# Shaping a minibinder against a RelE/ParE family toxin

The target is a type II toxin-antitoxin system RelE/ParE family toxin from Aeromicrobium sp., or possibly one domain of it.

Target sequence: MSDFRLSSAAEDGIVNILRQSHEVFGERVRLAYEALLTTSLHDAARHRDQPDIAIRRPELGDDVYVWHLRRSRDRSPGGAVKQPRHFVVYKIERDTILIGRVLHDSMELSRHFDDTAWE

Starting minibinder: SKYAVLRAVVEIGKKKKLNEKELKELLREGLQIYKKENGDLSEEEIEYFVDETVDFYFNFYPEYYDQ

The predicted pose of the binder on its target:
């Protein structure tokens, strides 16, 4: 069941995160982070049915929300990632969760996010 | 490839027990050399790869570093 959609920018970001983890640190690291990220995307999508989980970031745009991967750490298999530093940026369009970016929390948001993320 | 550069610096960091600042500087230096030779990285992309590599380096238990 597809409970969210990924923009092109979100897809590219995810691929780059996982490729880097695999190529630099190996398959075990990549699999652990992939599991956490997958859990986090599904957890963010629960906002459609549970709006009380929403964390709004209005500086990124009206009705823009974030889901930090640390909120999914205990729900993901294995719990291998000590302190995840990525977060998911999303919004809701016509009852669909649209993922616009996956960003590292050390990034300056104004430099890494604009309206093209939703395309 | 840029991943080979990152991997080589990570191995140096492990051997020399570099702290976060030292590892960032060495990663940045390695990617700047790669950029000079290949020209396919922006300055923004270099900082992104440095930050993510350092995050993964310090954020996993040691048994996950094996390949």
């Amino acid at each position: 069941m597809s409970d969210f959609r990924l923009s092109s920018a979100a897809e590219d970001g995810i691929v780059n995160i996982l490729r880097q983890s695999h190529e630099v640190f190996g398959e075990r690291v990549r699999l652990a982070y992939e599991a956490l990220l997958t859990t986090s995307l599904h957890d963010a999508a629960r906002h459609r049915d549970q709006p009380d989980i929403a964390i709004r970031r209005p500086e990124l745009g009206d009705d823009v929300y974030v889901w930090h991967l640390r909120r999914s750490r205990d729900r993901s298999p294995g719990g291998a990632v000590k302190q995840p530093r990525h977060f998911v940026v999303y919004k809701i369009e016509r009852d669909t969760i649209l993922i616009g970016r996956v960003l590292h929390d050390s990034m300056e948001l104004s430099r890494h996010f604009d309206d093209t993320a939703w395309e | 490839s840029k991943y080979a550069v990152l991997r080589a610096v990570v191995e140096i960091g492990k051997k020399k027990k570099l702290n976060e600042k030292e590892l960032k500087e060495l990663l940045r230096e390695g990617l700047q050399i790669y950029k000079k030779e290949n020209g396919d990285l922006s300055e923004e992309e270099i900082e992104y790869f440095v930050d993510e590599t350092v995050d993964f380096y310090f954020n996993f238990y040691p048994e996950y570093y094996d390949q």

Every structure and outcome here comes from a model's prediction, not from an experiment.

## The binder's tail and helices

The first mutant, Q67Y, will presumably bind on par with the starting design, our initial baseline. Position 67 ends the binder's C-terminal loop, where neither glutamine nor tyrosine keeps a steady hold on the target. The new ring has no evident partner, and Gln67 stays.

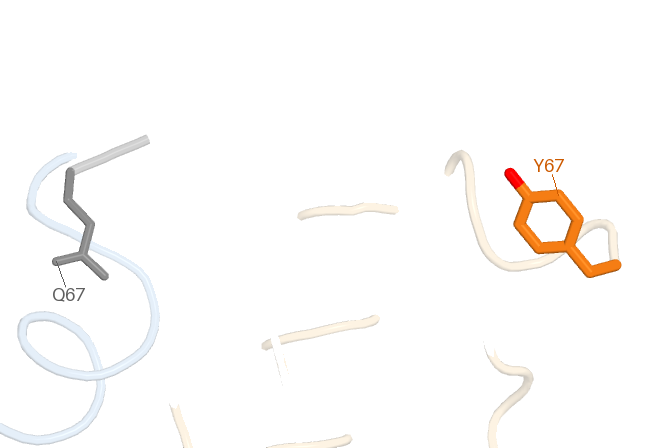
Q67Y, with the old binder laid onto the new pose, the old side chain gray and the new one orange; target residues, blue in these close-ups, are too distant to appear here. Here and below, any dashes link polar atoms that lie close in one sampled model; the text goes by what most predictions agree on, which may be fewer bonds.

Next, E44D, F58W and F60Y are modeled together, and they appear to impair binding. All three lie on the binder's helix 3. In the baseline, Glu44 hydrogen-bonds to the target's His112, Phe58 grazes its Lys82, and Phe60 nestles among its Val29, Ala32, Tyr33, Ala80 and Val81. A shorter acid might fall short of the histidine, and a hydroxyl might sit badly in that greasy patch. But the mutant cannot be placed reliably on the target, so these are guesses. None of the three is kept.

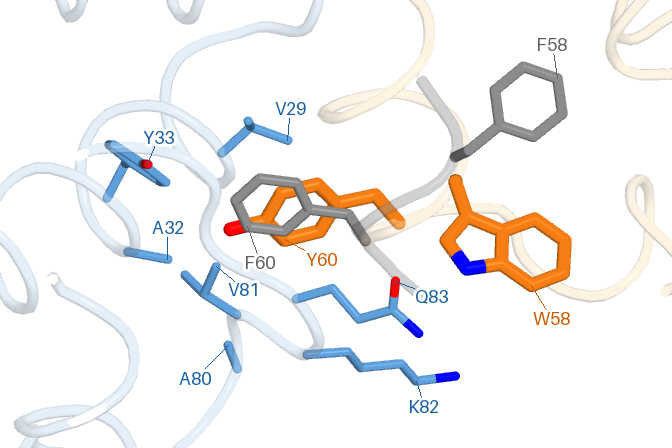
F60Y and F58W beside the target's Val29, Ala32, Tyr33 and Ala80 through Gln83.

As for L6Y, E20K and T53N together, the prediction is far looser binding. The baseline's Leu6, on helix 1, rests on the target's Val24, while Glu20, on helix 2, has no lasting contact. Thr53, on helix 3, hydrogen-bonds to the target's Gln20 and leans on its Phe25. Again the mutant has no trustworthy bound arrangement, so the loss cannot be traced to one substitution. The starting design remains the baseline.

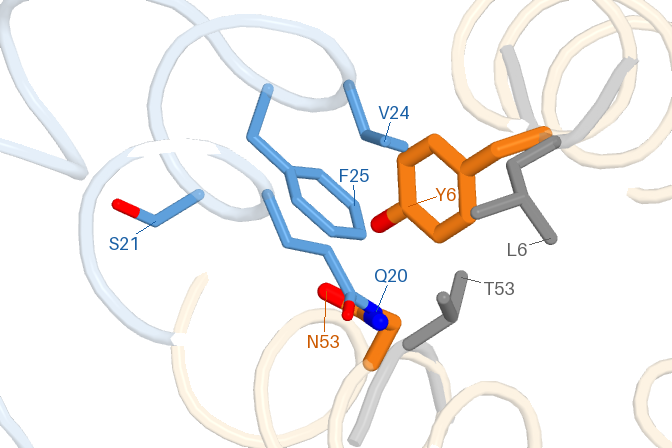
T53N and L6Y, laid onto the earlier design's pose, near the target's Gln20, Ser21, Val24 and Phe25.

## Helix 3 and the loop beyond it

Versus the baseline, F49R is predicted to bind better. The binder's Phe49 lies against the target's Gln20, but a phenyl ring makes a poor partner for a polar amide. Arg49 can donate a hydrogen bond, and it forms one with Gln20, which plausibly explains the gain. Elsewhere, the binder's Arg7 gains a salt bridge to the target's Glu23, and its Tyr48 and Asp51 settle against the target's His104 and Ser106, respectively. F49R joins the baseline.

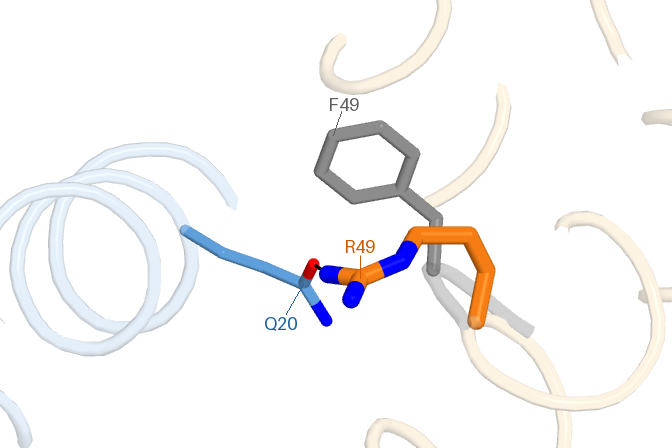
F49R next to the target's Gln20.

The mutant carrying E52M, D55S and F60I is expected to bind more weakly than this new baseline. The binder's Glu52 hydrogen-bonds to the target's His86, whereas Met52 gives up that bond and lies against the target's Ile17 and Gln20. Ser55 preserves Asp55's hydrogen bond to the target's His104 but loses contact with its Arg85. Ile60 still reaches the hydrophobic patch, though no longer the target's Ala32 or Tyr33. Any of these losses could matter, and new hydrogen bonds elsewhere, including one from Arg49 to the target's Asn16, apparently do not compensate. The set is dropped.

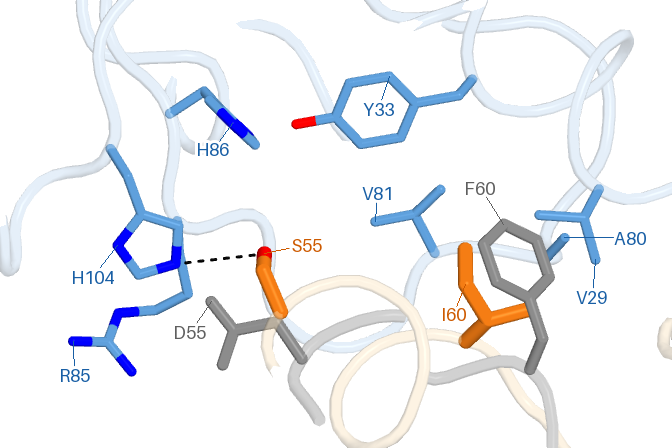
F60I and D55S among target residues including Val29, Tyr33, Val81, Arg85 and His104.

When Y65F is modeled, it appears to leave binding unaffected. The substitution removes a hydroxyl from the binder's C-terminal loop, and neither ring touches the target consistently. Tyr65 stays.

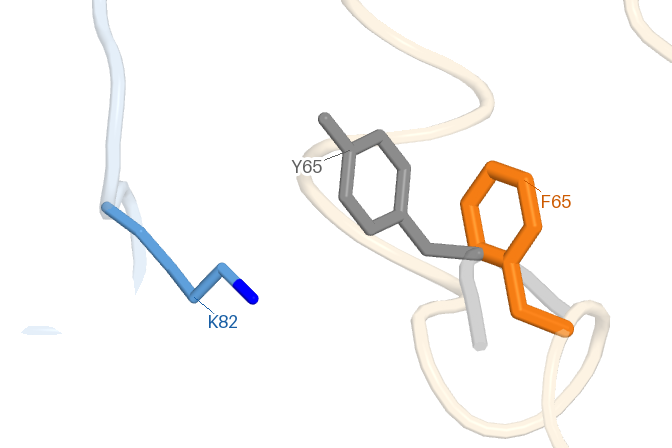
Y65F with the target's Lys82.

For D51L, F56I and N59D together, the computed result is tighter binding. The binder's Asp51 hydrogen-bonds to the target's Ser106, while Leu51 only brushes that serine and the neighboring His104 and Met107. Ile56, smaller than Phe56, keeps its contact with the target's Ser21, Phe25 and Tyr33 but lets go of Val29 and His86. Asp59 retains Asn59's hydrogen bonds to the target backbone at Lys82 and Gln83, and now rests against Val81 and Lys82.

A carboxylate is a good acceptor for backbone NH groups and may also suit the nearby lysine, while leucine offers a nonpolar surface near a methionine. Either could help, but the credit cannot be divided from this mutant. All three substitutions are carried forward, although the binder's Arg7 loses its salt bridge.

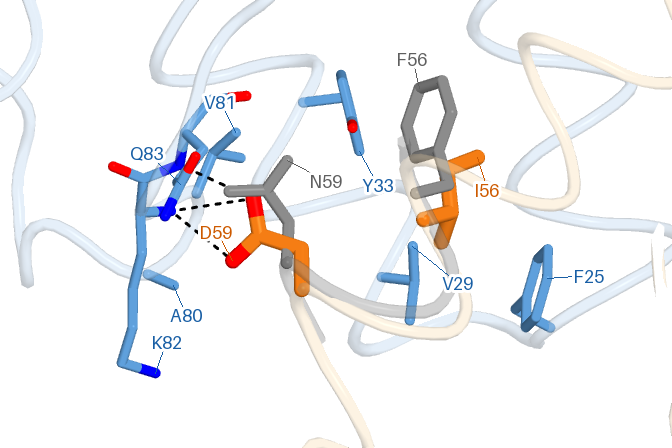
F56I and N59D with the target's Phe25, Val29, Tyr33 and Ala80 through Gln83.

## Facing the target's Gln20 and Val24

Compared with the updated baseline, L6G is predicted to bind about equally well. Glycine removes the side chain that rests on the target's Val24, leaving only a glancing contact. Meanwhile, the binder's Arg7 moves against Val24 and regains its salt bridge to the target's Glu23, which may offset the loss. Leu6 is retained.

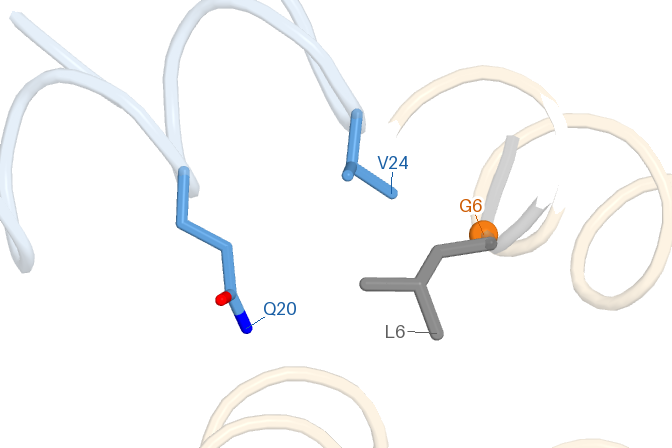
L6G opposite the target's Gln20 and Val24.

The R49Y mutant will presumably match the baseline in binding. Like Arg49, the binder's Tyr49 lies against the target's Gln20 and hydrogen-bonds to it through its own backbone, but the side-chain hydrogen bond is gone. That bond therefore seems dispensable in this background, a reason not to attribute the earlier F49R gain to it alone. Arg49 stays.

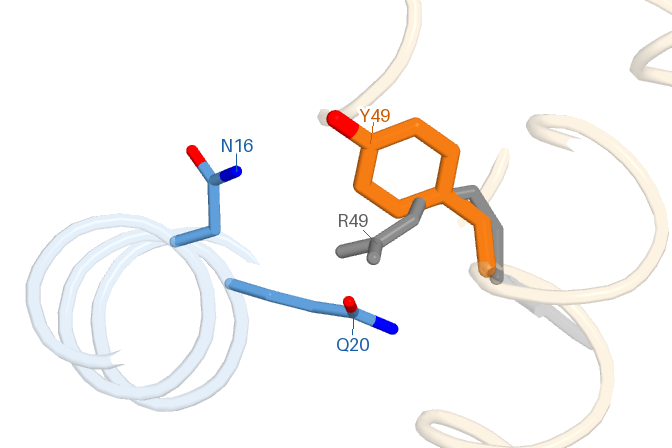
R49Y beside the target's Asn16 and Gln20.

## Along the target's loops and histidines

Modeled on its own, D59S appears to weaken binding. The binder's Ser59 still hydrogen-bonds to the target backbone at Lys82 and Gln83 and adds a bond to the target's Tyr33. However, it lacks aspartate's charge and its close fit against Val81 and Lys82. Farther away, the binder's Glu44 loses its hold on the target's His112. Hydrogen bonding alone does not seem to be enough at position 59, and Asp59 is kept.

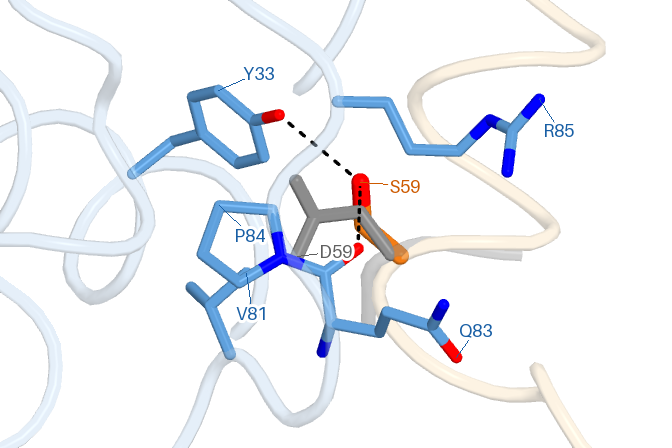
D59S, with the old binder laid onto the new pose, near the target's Tyr33, Val81, Gln83, Pro84 and Arg85.

With E44W, the design is predicted to bind much like the baseline. The binder's Glu44 and its replacement both touch and hydrogen-bond to the target's His112, and the large indole also reaches the target's Met107. The extra contact brings no clear benefit, but losing the charge does no clear harm. Glu44 remains.

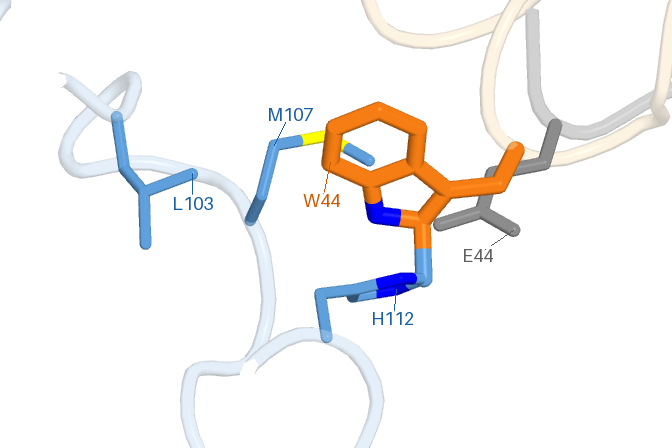
E44W with the target's Leu103, Met107 and His112.

Against the baseline, the combination of R7T, E52A and D55E is computed to bind worse. Binder position 7 only skims the target's Glu23 and Val24, before and after. Ala52 cannot make Glu52's hydrogen bond to the target's His86. The longer Glu55 keeps a bond to the target's His104 and adds others to its Tyr33 and the backbone of Arg85, but forfeits Asp55's salt bridge with that arginine. The His86 bond also vanishes in the weaker mutant containing E52M, which is suggestive, though neither mutant isolates it. The baseline is unchanged.

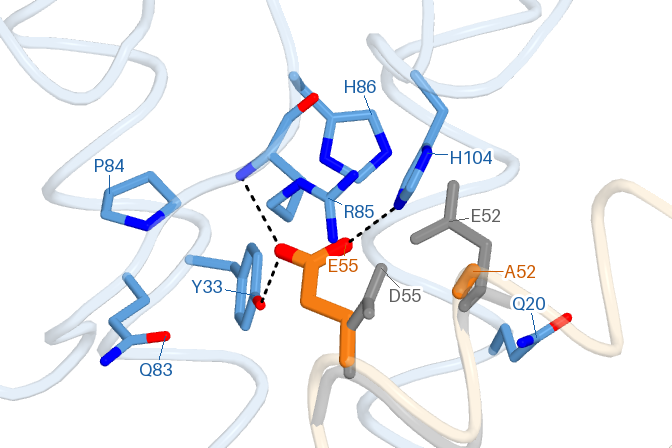
D55E and E52A among target residues including Gln20, Tyr33, Arg85, His86 and His104.

## The start of helix 1

The Y3E mutant is expected to bind more weakly than the baseline. The binder's Tyr3 spreads across the target's Arg19, Gln20, Glu23 and Val24. Glu3 keeps only Arg19 and Glu23, and it puts a negative charge close to the latter's. Reduced coverage and charge repulsion are both likely costs, and Tyr3 stays.

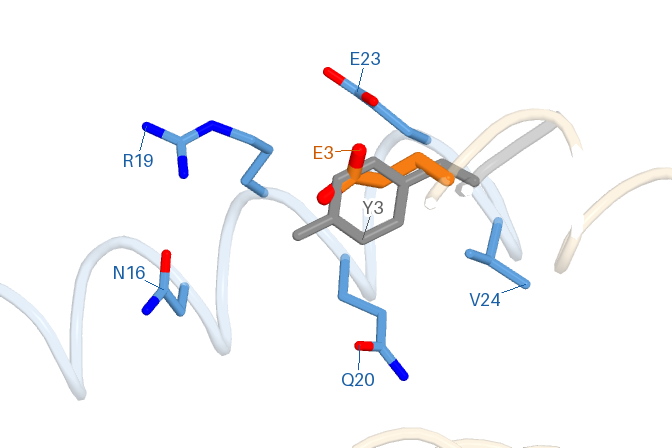
Y3E facing the target's Asn16, Arg19, Gln20, Glu23 and Val24.

## The middle of helix 3

In the model, L51S appears to impair binding. The binder's Leu51 lightly touches the target's His104, Ser106 and Met107, and Ser51 grazes only the first two. Losing nonpolar surface near the methionine may matter, but such faint contacts do not really explain the result. Leu51 is kept.

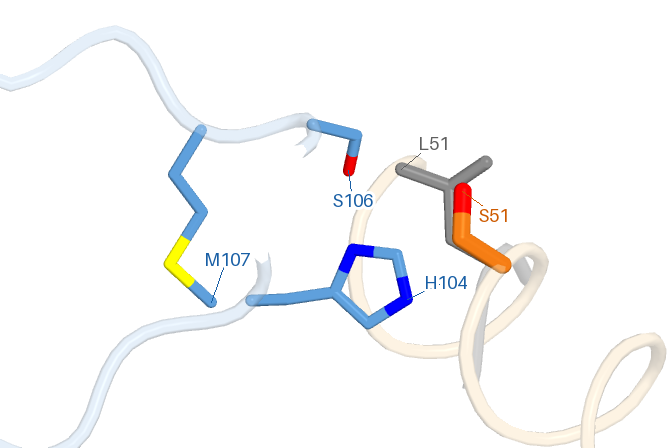
L51S near the target's His104, Ser106 and Met107.

As for E52T, the prediction is tighter binding. The binder's Thr52 preserves Glu52's hydrogen bond to the target's His86 and now rests against that histidine instead of the target's Gln20. A short, neutral side chain may supply the bond without the cost of confining a flexible, charged one. The surroundings shift too: the binder's Glu44 gains a salt bridge to the target's Arg101 and its Tyr48 meets the target's Ile17, while its Asp55 loses the salt bridge to Arg85. E52T enters the baseline.

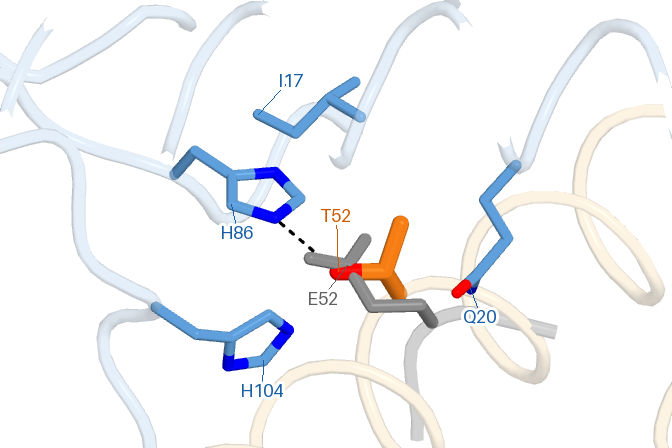
E52T with the target's Ile17, Gln20, His86 and His104.

Versus that baseline, T53N is predicted to bind better. The binder's Asn53 stays against the target's Phe25 but gives up Thr53's hydrogen bond to Gln20, so the local contacts do not account for the gain. A new hydrogen bond from the binder's Tyr61 to the backbone of Phe25 hints at a helpful shift in fit. T53N is kept. It is also part of the far weaker mutant with L6Y and E20K, which shows how little a combination on a different background can say about one of its members.

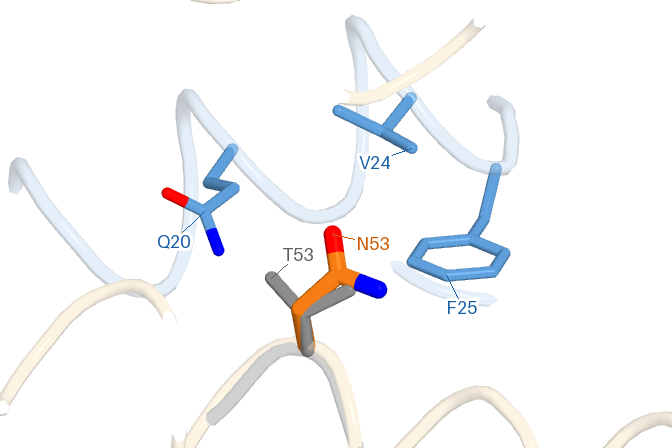
T53N beside the target's Gln20, Val24 and Phe25.

## The whole interface

The best design carries F49R, D51L, E52T, T53N, F56I and N59D. It is predicted to bind far better than the starting design, and its interface is modeled with confidence.

Final sequence: SKYAVLRAVVEIGKKKKLNEKELKELLREGLQIYKKENGDLSEEEIEYRVLTNVDIYFDFYPEYYDQ

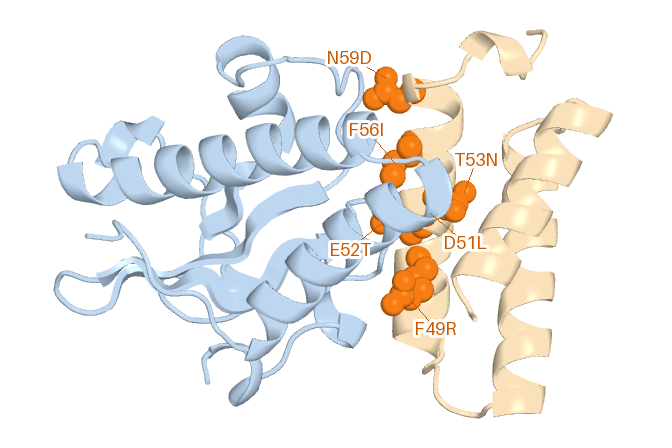
The final complex, with the target pale blue, the binder pale orange and the side chains that differ from the start as orange spheres.

The predictions favor an interface carried mainly by the binder's helix 3. Hydrophobic Ile56 and Phe60 together cover the target's patch around Phe25, Val29, Tyr33 and Val81. Tyr48, never substituted, lies between the target's helix at Gly13 to Ile17 and its strand at Val102 and Leu103. Around these, the favored binder residues are an aspartate at 59 for the target backbone at Lys82 and Gln83, a compact hydrogen-bonding threonine at 52 for its His86, and arginine or tyrosine at 49 for its Gln20. Leucine is preferred at 51 and, in this background, asparagine at 53. On helix 1, Tyr3 provides broad aromatic cover.

The predictions argue against an acid at binder position 3, next to the target's Glu23, and against serine at 51 or 59. More tentatively, since the evidence comes from combined substitutions, they discourage giving up the bond to the target's His86 or replacing the binder's Asp55 or Phe60. The substitutions tried at 65 and 67, which make no steady contact with the target, bring no predicted gain.